The target is the transcription regulator AsnC/Lrp ligand binding domain-containing protein.

Target sequence: MVKSCILVNCKLLKTKKVVDLAKKQPGVKQVFPVHGRWDIAISTDDLDLKSIAEIGMTIYKAEGVEIVETLVGYPEG

Starting nanobody, numbered sequentially along the chain: QVQLVESGGALVQPGGSLRLSCAASGFTVRDNFLRWYRQAPGKEREWVAYIYLDPDPTSYEDSVKGRFTISRDDARNTVYLQMNSLKPEDTAVYYCAKIYVNPQRMRADSWGQGTQVTVSS

Structure prediction before any mutation:
């Protein structure tokens, strides 16, 4: 199980709907709009890689979503 | 080499129908995530329909649901967009795009040149 950060670009008028959708996904910890290259940042609890990928795909399928990029954490050893 | 070639755009009257085709080469449409996008004058490009792997292979933007149908022909390696009950607001250049998918990233990375659809009297 690993932590992740899911970064989303979406149409400005759809940001609230995408935030609301992301908050409903099991294992999502925080969701907030951001400034810069990305429009929304999502943090997750420790999840398996399959669960993280399913969150990303669900978000990508939402109306107005253009790009999803997931940063998967790895343990410091 | 990945290529996508759209065709079938035309001038059509309101209430009419049109079928767009997106012929693909360099990859198989059956195994890939494909979207139709459109860009109306003065607006940002937006996706309107996608097709990707069973069990829920298709979806649509709200404004086209019930009027547009995306489908594919695996033998011809082609994706279609059947557009019925066309309205003036459907006027746009329509693009087919291949979506790059790996476990961590999803985005459009290959585009066709587009085909013009004009709905007017």
């Amino acid at each position: 199980m690993v932590k992740s950060c899911i970064l989303v670009n979406c149409k400005l008028l759809k940001t609230k709907k995408v935030v609301d959708l992301a908050k409903k996904q099991p294992g999502v910890k925080q969701v907030f709009p951001v400034h810069g290259r990305w429009d929304i940042a999502i943090s997750t609890d420790d999840l398996d890689l399959k669960s993280i990928a399913e969150i990303g795909m669900t978000i990508y399928k939402a109306e107005g979503v253009e790009i999803v990029e997931t940063l998967v954490g790895y343990p410091e050893g | 080499q990945v290529q996508l070639v759209e065709s079938g755009g035309a001038l059509v009257q309101p209430g009419g129908s049109l079928r767009l085709s997106c012929a693909a080469s360099g990859f198989t449409v059956r195994d890939n995530f494909l979207r139709w996008y459109r860009q109306a004058p003065g607006k940002e490009r937006e996706w309107v329909a996608y097709i990707y792997l069973d069990p829920d292979p298709t979806s649509y933007e709200d404004s086209v649901k019930g009027r547009f149908t995306i489908s594919r022909d695996d033998a011809r390696n082609t994706v279609y967009l059947q557009m019925n009950s066309l309205k003036p607001e459907d006027t746009a250049v329509y693009y087919c795009a291949k979506i790059y998918v790996n476990p961590q990233r999803m985005r459009a990375d290959s585009w066709g040149q587009g085909t013009q659809v004009t709905v007017s009297s």

All structures and binding changes described here are computational predictions, not experimental observations.

The first variant carries Y50→S in the binder's CDR2, where the tyrosine rests against target K61. Predicted binding is much weaker than for the starting design, which remains the reference, the best design so far. The variant cannot be placed reliably on the target. Serine is probably too short to cover the lysine's hydrocarbon stem as a ring does.

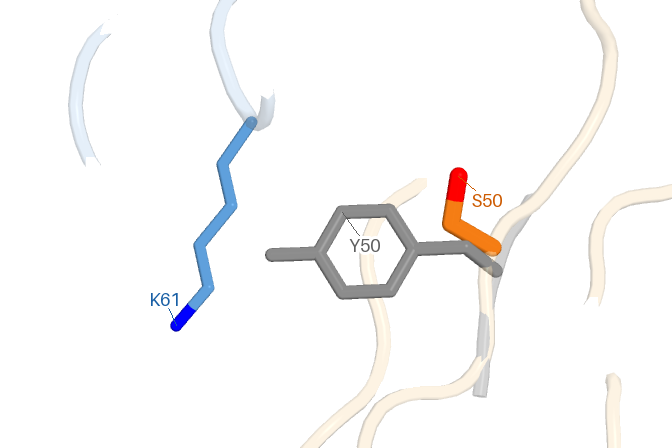
Y50→S beside target K61, with the old side chain in gray, the new one in orange and target residues in blue. Each close-up shows one of several predicted models, with close polar atoms joined by dashes; the text goes by what most predictions agree on, which may be fewer bonds.

I99→Y changes a CDR3 isoleucine that lies against target Y60. The variant ranks far lower, and its binding mode is uncertain. A long aromatic side chain may not fit where the compact, branched one sits.

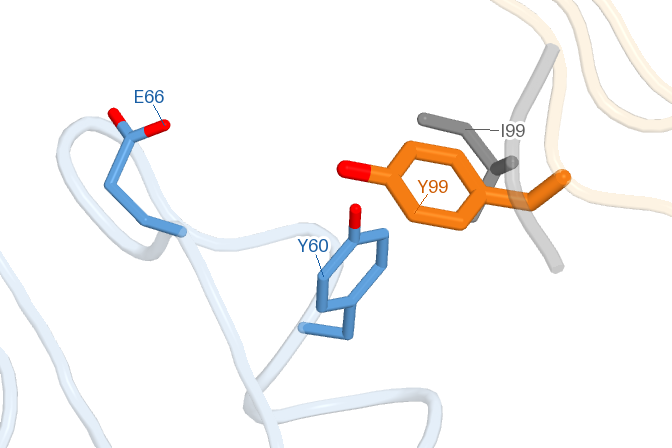
I99→Y overlaid on the reference pose, with target Y60 and E66.

R35→A and Y50→R come together. In CDR1, R35 lies against target Y60 and hydrogen bonds to it, as well as to the target backbone at Y60 and V65; binder Y50 contacts target K61. Predicted affinity decreases sharply, and no dependable complex emerges. Alanine cannot make the arginine's side-chain hydrogen bonds, and the new arginine would bring positive charge near a lysine, so either edit could be responsible.

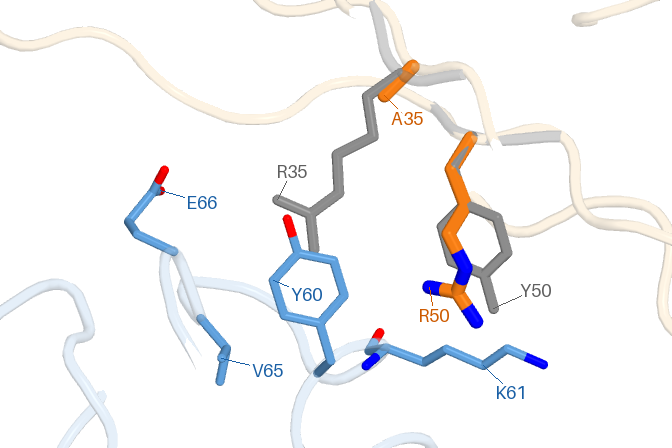
R35→A and Y50→R overlaid on the reference pose, with target Y60, K61, V65 and E66.

R35→N puts a small amide in place of the arginine that bonds to target Y60 and V65. The modelled interaction gets much weaker, with no clear docking position. Asparagine can donate hydrogen bonds, but likely lacks the reach to make these ones.

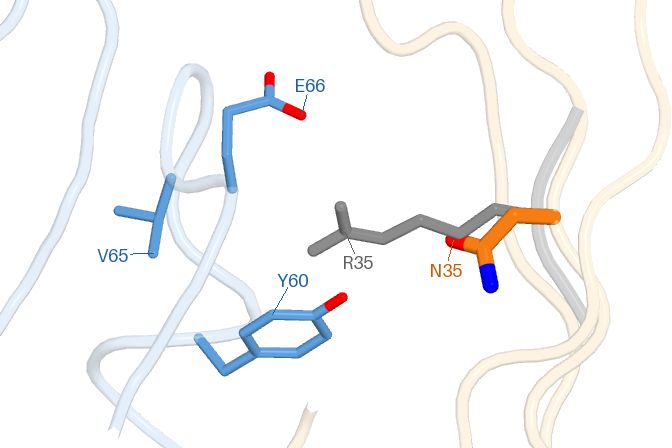
R35→N overlaid on the reference pose, with target Y60, V65 and E66.

M106→Y alters a CDR3 residue that nestles among target G56, M57, Y60 and V68 and pairs its backbone with that of V68. Predicted binding is reduced, and the variant's placement is unreliable. Flexible methionine may follow this hydrophobic surface more closely than a rigid ring can.

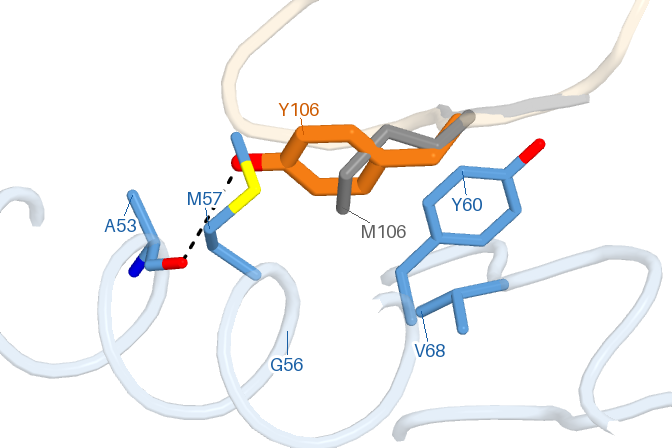
M106→Y with target A53, G56, M57, Y60 and V68.

R35→M swaps the arginine at target Y60 and V65 for a long, uncharged side chain. This variant ranks far lower and has no trustworthy pose. Methionine offers much of arginine's length but none of its side-chain donors, which suggests that filling the space is not enough.

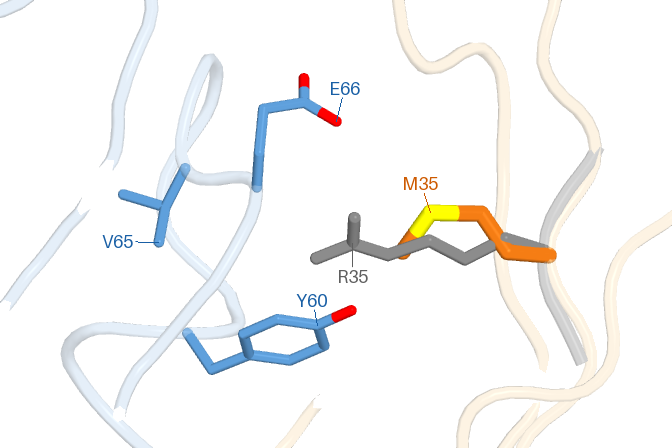
R35→M overlaid on the reference pose, with target Y60, V65 and E66.

The next variant combines Y52→W in CDR2, where the tyrosine leans on target M57, with R105→S in CDR3, where the arginine forms a salt bridge with target E69. Predicted binding is improved, and both edits enter the reference. W52 only grazes target M57 and K61. S105 hydrogen bonds to target E69, and binder R107 picks up a salt bridge to the same glutamate. This rearrangement may help, but the variant does not separate the two edits.

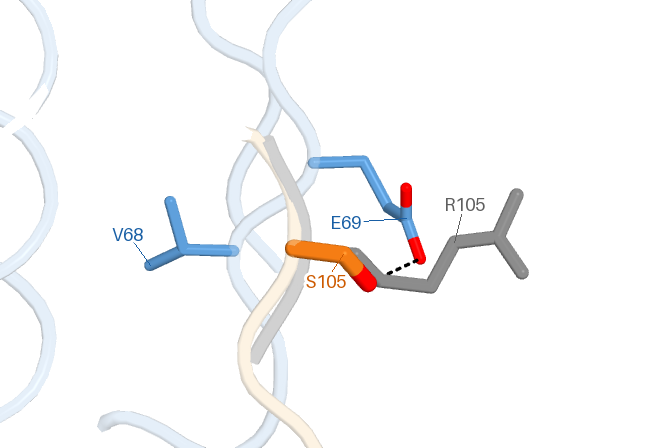
R105→S with target V68 and E69.

F33→H is paired with R107→M. In CDR1, F33 touches target M57 and Y60, while R107 in CDR3 lies along target I67 and bridges to E69. Predicted affinity decreases greatly, and the complex is too uncertain for new contacts to be read. A more polar ring on a hydrophobic patch, the loss of a positive charge, or both could account for this.

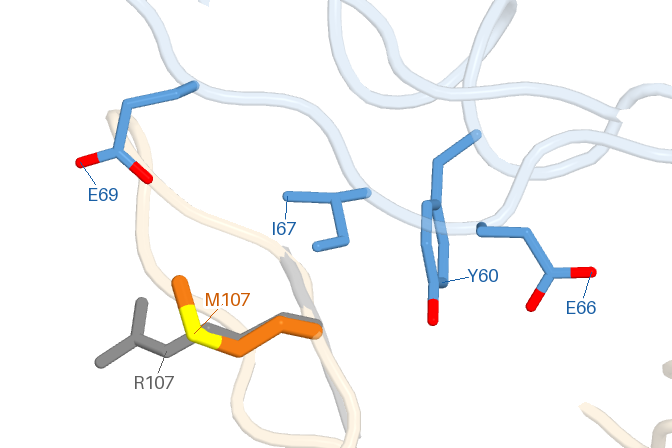
R107→M with target Y60, E66, I67 and E69.

Q104→Y replaces a CDR3 glutamine that touches target V72 and shares a backbone hydrogen bond with target T70. The modelled interaction gets stronger, and this variant becomes the reference. The tyrosine keeps both interactions, adds packing against target L49, I52 and A53, lies against T70, and hydrogen bonds to the L49 backbone. Its ring probably covers a hydrophobic patch between helix and strand that glutamine leaves open.

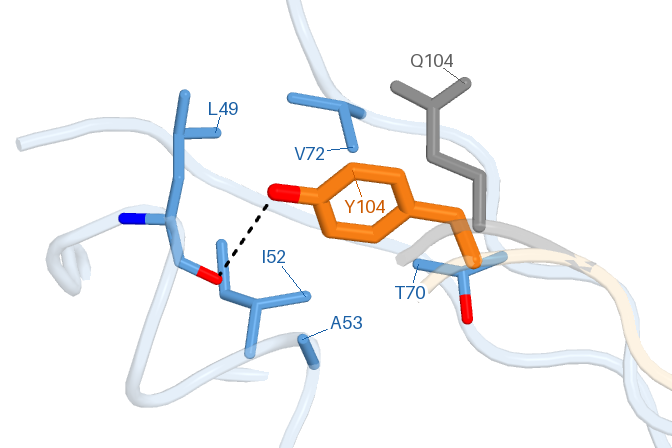
Q104→Y with target L49, I52, A53, T70 and V72.

Y50→D and R107→Y change the binder residues resting on target K61 and I67, respectively. Predicted binding is greatly reduced. Y107 still meets target I67, but D50 finds no consistent partner, although its charge is opposite to the lysine's. Elsewhere, binder E61 loses its packing with target E63, and binder Y104 loses target I52 and A53. These distant losses suggest a shift of the whole binder, which either edit might cause.

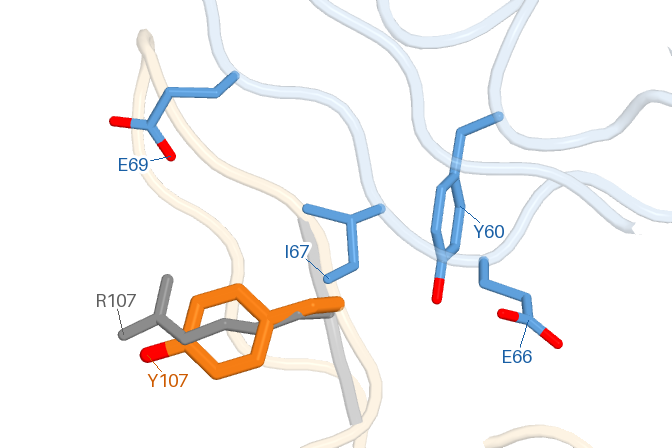
R107→Y with target Y60, E66, I67 and E69.

S105→R restores the starting residue where serine hydrogen bonds to target E69. The variant ranks lower, so serine stays. Arginine forms its salt bridge with E69 again, and the contacts alone do not explain the preference. One possibility is that immobilizing and desolvating the long side chain costs more than the charge pair returns.

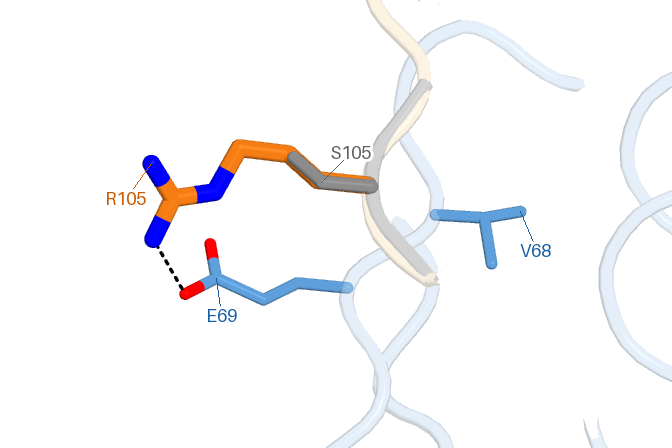
S105→R with target V68 and E69.

F33→Y and W52→Y alter two binder rings, which in the reference contact target Y60 and M57, respectively. Predicted binding is weaker, and the pair is not kept. Y33 sits against target M57 instead of Y60, Y52 only brushes target Y60 and K61, and binder D56 gains a salt bridge with target K61. The new charge pair apparently fails to offset the rearranged packing.

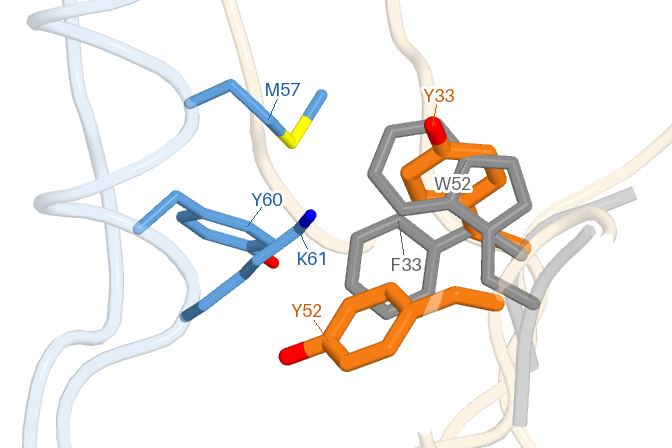
F33→Y and W52→Y with target M57, Y60 and K61.

R35→E reverses the charge of the residue bonded to target Y60 and V65, while Y104→F removes the hydroxyl from the residue bonded to the target L49 backbone. The modelled interaction gets far weaker, leaving no credible pose. Glutamate cannot donate hydrogen bonds to backbone carbonyls, and the earlier edits at position 35 make it the likelier cause, though the effect of F104 alone is unknown.

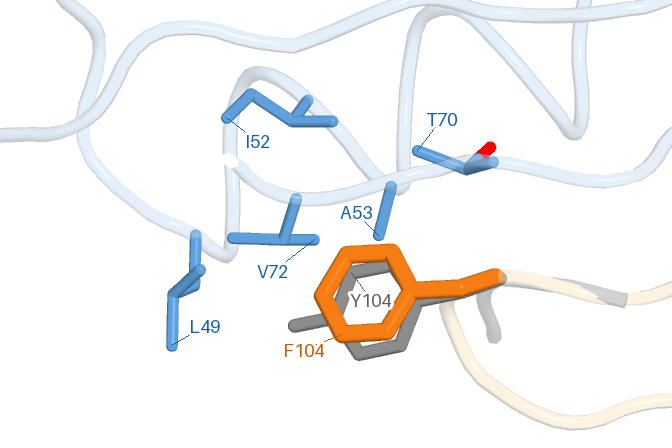
Y104→F with target L49, I52, A53, T70 and V72.

W52→Y is now made alone, where the tryptophan rests on target M57. Predicted affinity increases, and the variant takes over as the reference. Tyrosine touches the same methionine, so the contacts offer no clear explanation; the smaller ring may simply fit more easily. The result points to F33→Y as the liability when those two edits are combined, and supports R105→S as the useful partner of Y52→W.

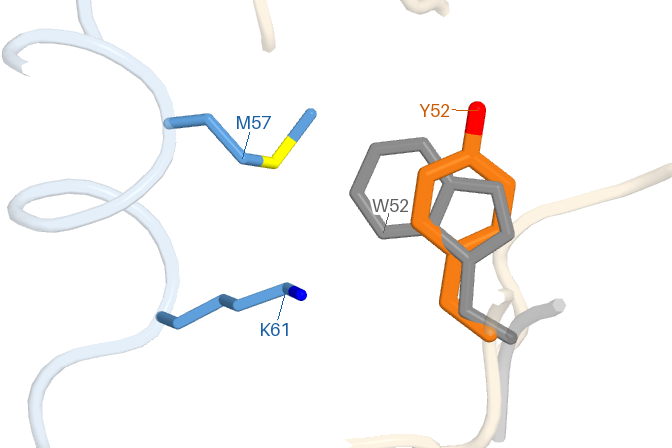
W52→Y with target M57 and K61.

R107→T shortens the binder side chain that lies along target I67. Predicted binding is reduced, and arginine is retained. Threonine still touches I67, so no lost contact accounts for the drop. Arginine's positive charge may be useful near the target's acidic E66 and E69, even without a persistent salt bridge.

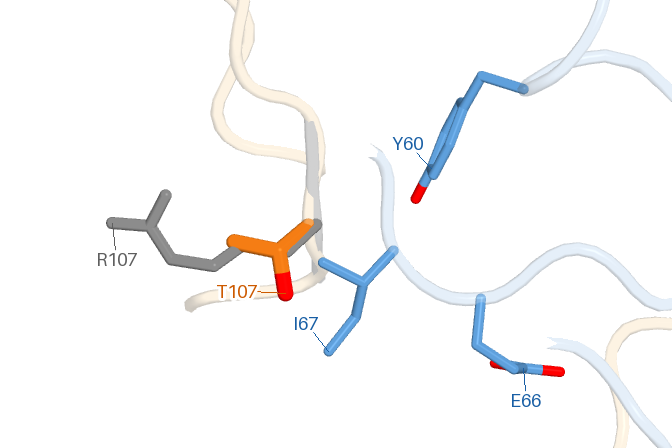
R107→T with target Y60, E66 and I67.

R35→V comes with P103→M. The arginine bonds to target Y60 and V65, whereas the CDR3 proline makes only glancing contact with target A53. The variant ranks far lower, and its position on the target is unresolved. Losing the arginine's hydrogen bonds is a plausible cause, although replacing proline could also loosen the loop.

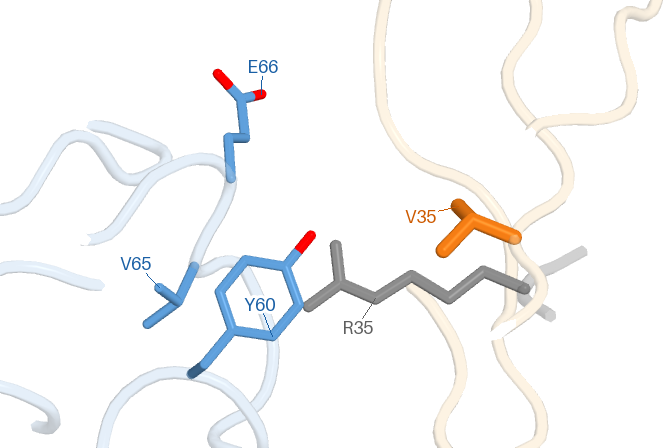
R35→V overlaid on the reference pose, with target Y60, V65 and E66.

The best design overall is the last reference, which differs from the start by Q104→Y and R105→S, with position 52 back to tyrosine. It ranks far higher than the start, and its interface is predicted with confidence.

Final sequence: QVQLVESGGALVQPGGSLRLSCAASGFTVRDNFLRWYRQAPGKEREWVAYIYLDPDPTSYEDSVKGRFTISRDDARNTVYLQMNSLKPEDTAVYYCAKIYVNPYSMRADSWGQGTQVTVSS

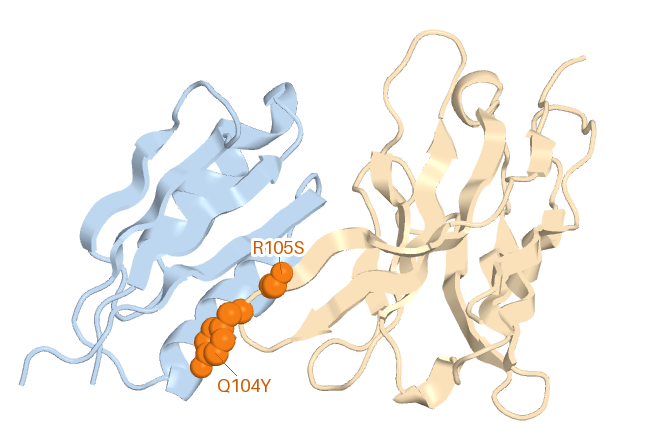
The whole final complex, with the target in pale blue, the binder in pale orange and the side chains that differ from the start as orange spheres.

The predictions favor a binder that surrounds target Y60, here with F33, R35, I99 and M106. Position 35 appears to need arginine's combination of reach and hydrogen bond donors, since every variant lacking it ranks far lower. Isoleucine at 99 and methionine at 106 are both preferred to tyrosine, as is phenylalanine at 33 on less direct evidence. In CDR2, tyrosines at 50 and 52 are favored against target K61 and M57.

Along the target's strand, the predictions favor a CDR3 whose backbone pairs with target T70 and V68 through positions 104 and 106. The preferred side chains are tyrosine at 104, reaching target L49, I52 and A53; a small, polar serine at 105, beside target E69; and arginine at 107, over target I67.

The edits to avoid, by these predictions, are those that replace binder R35 or Y50, put bulkier rings at 52, 99 or 106, or trade R107 for a short neutral residue. An added salt bridge is not enough reason to keep an edit, as arginine at 105 makes one and still ranks lower than serine.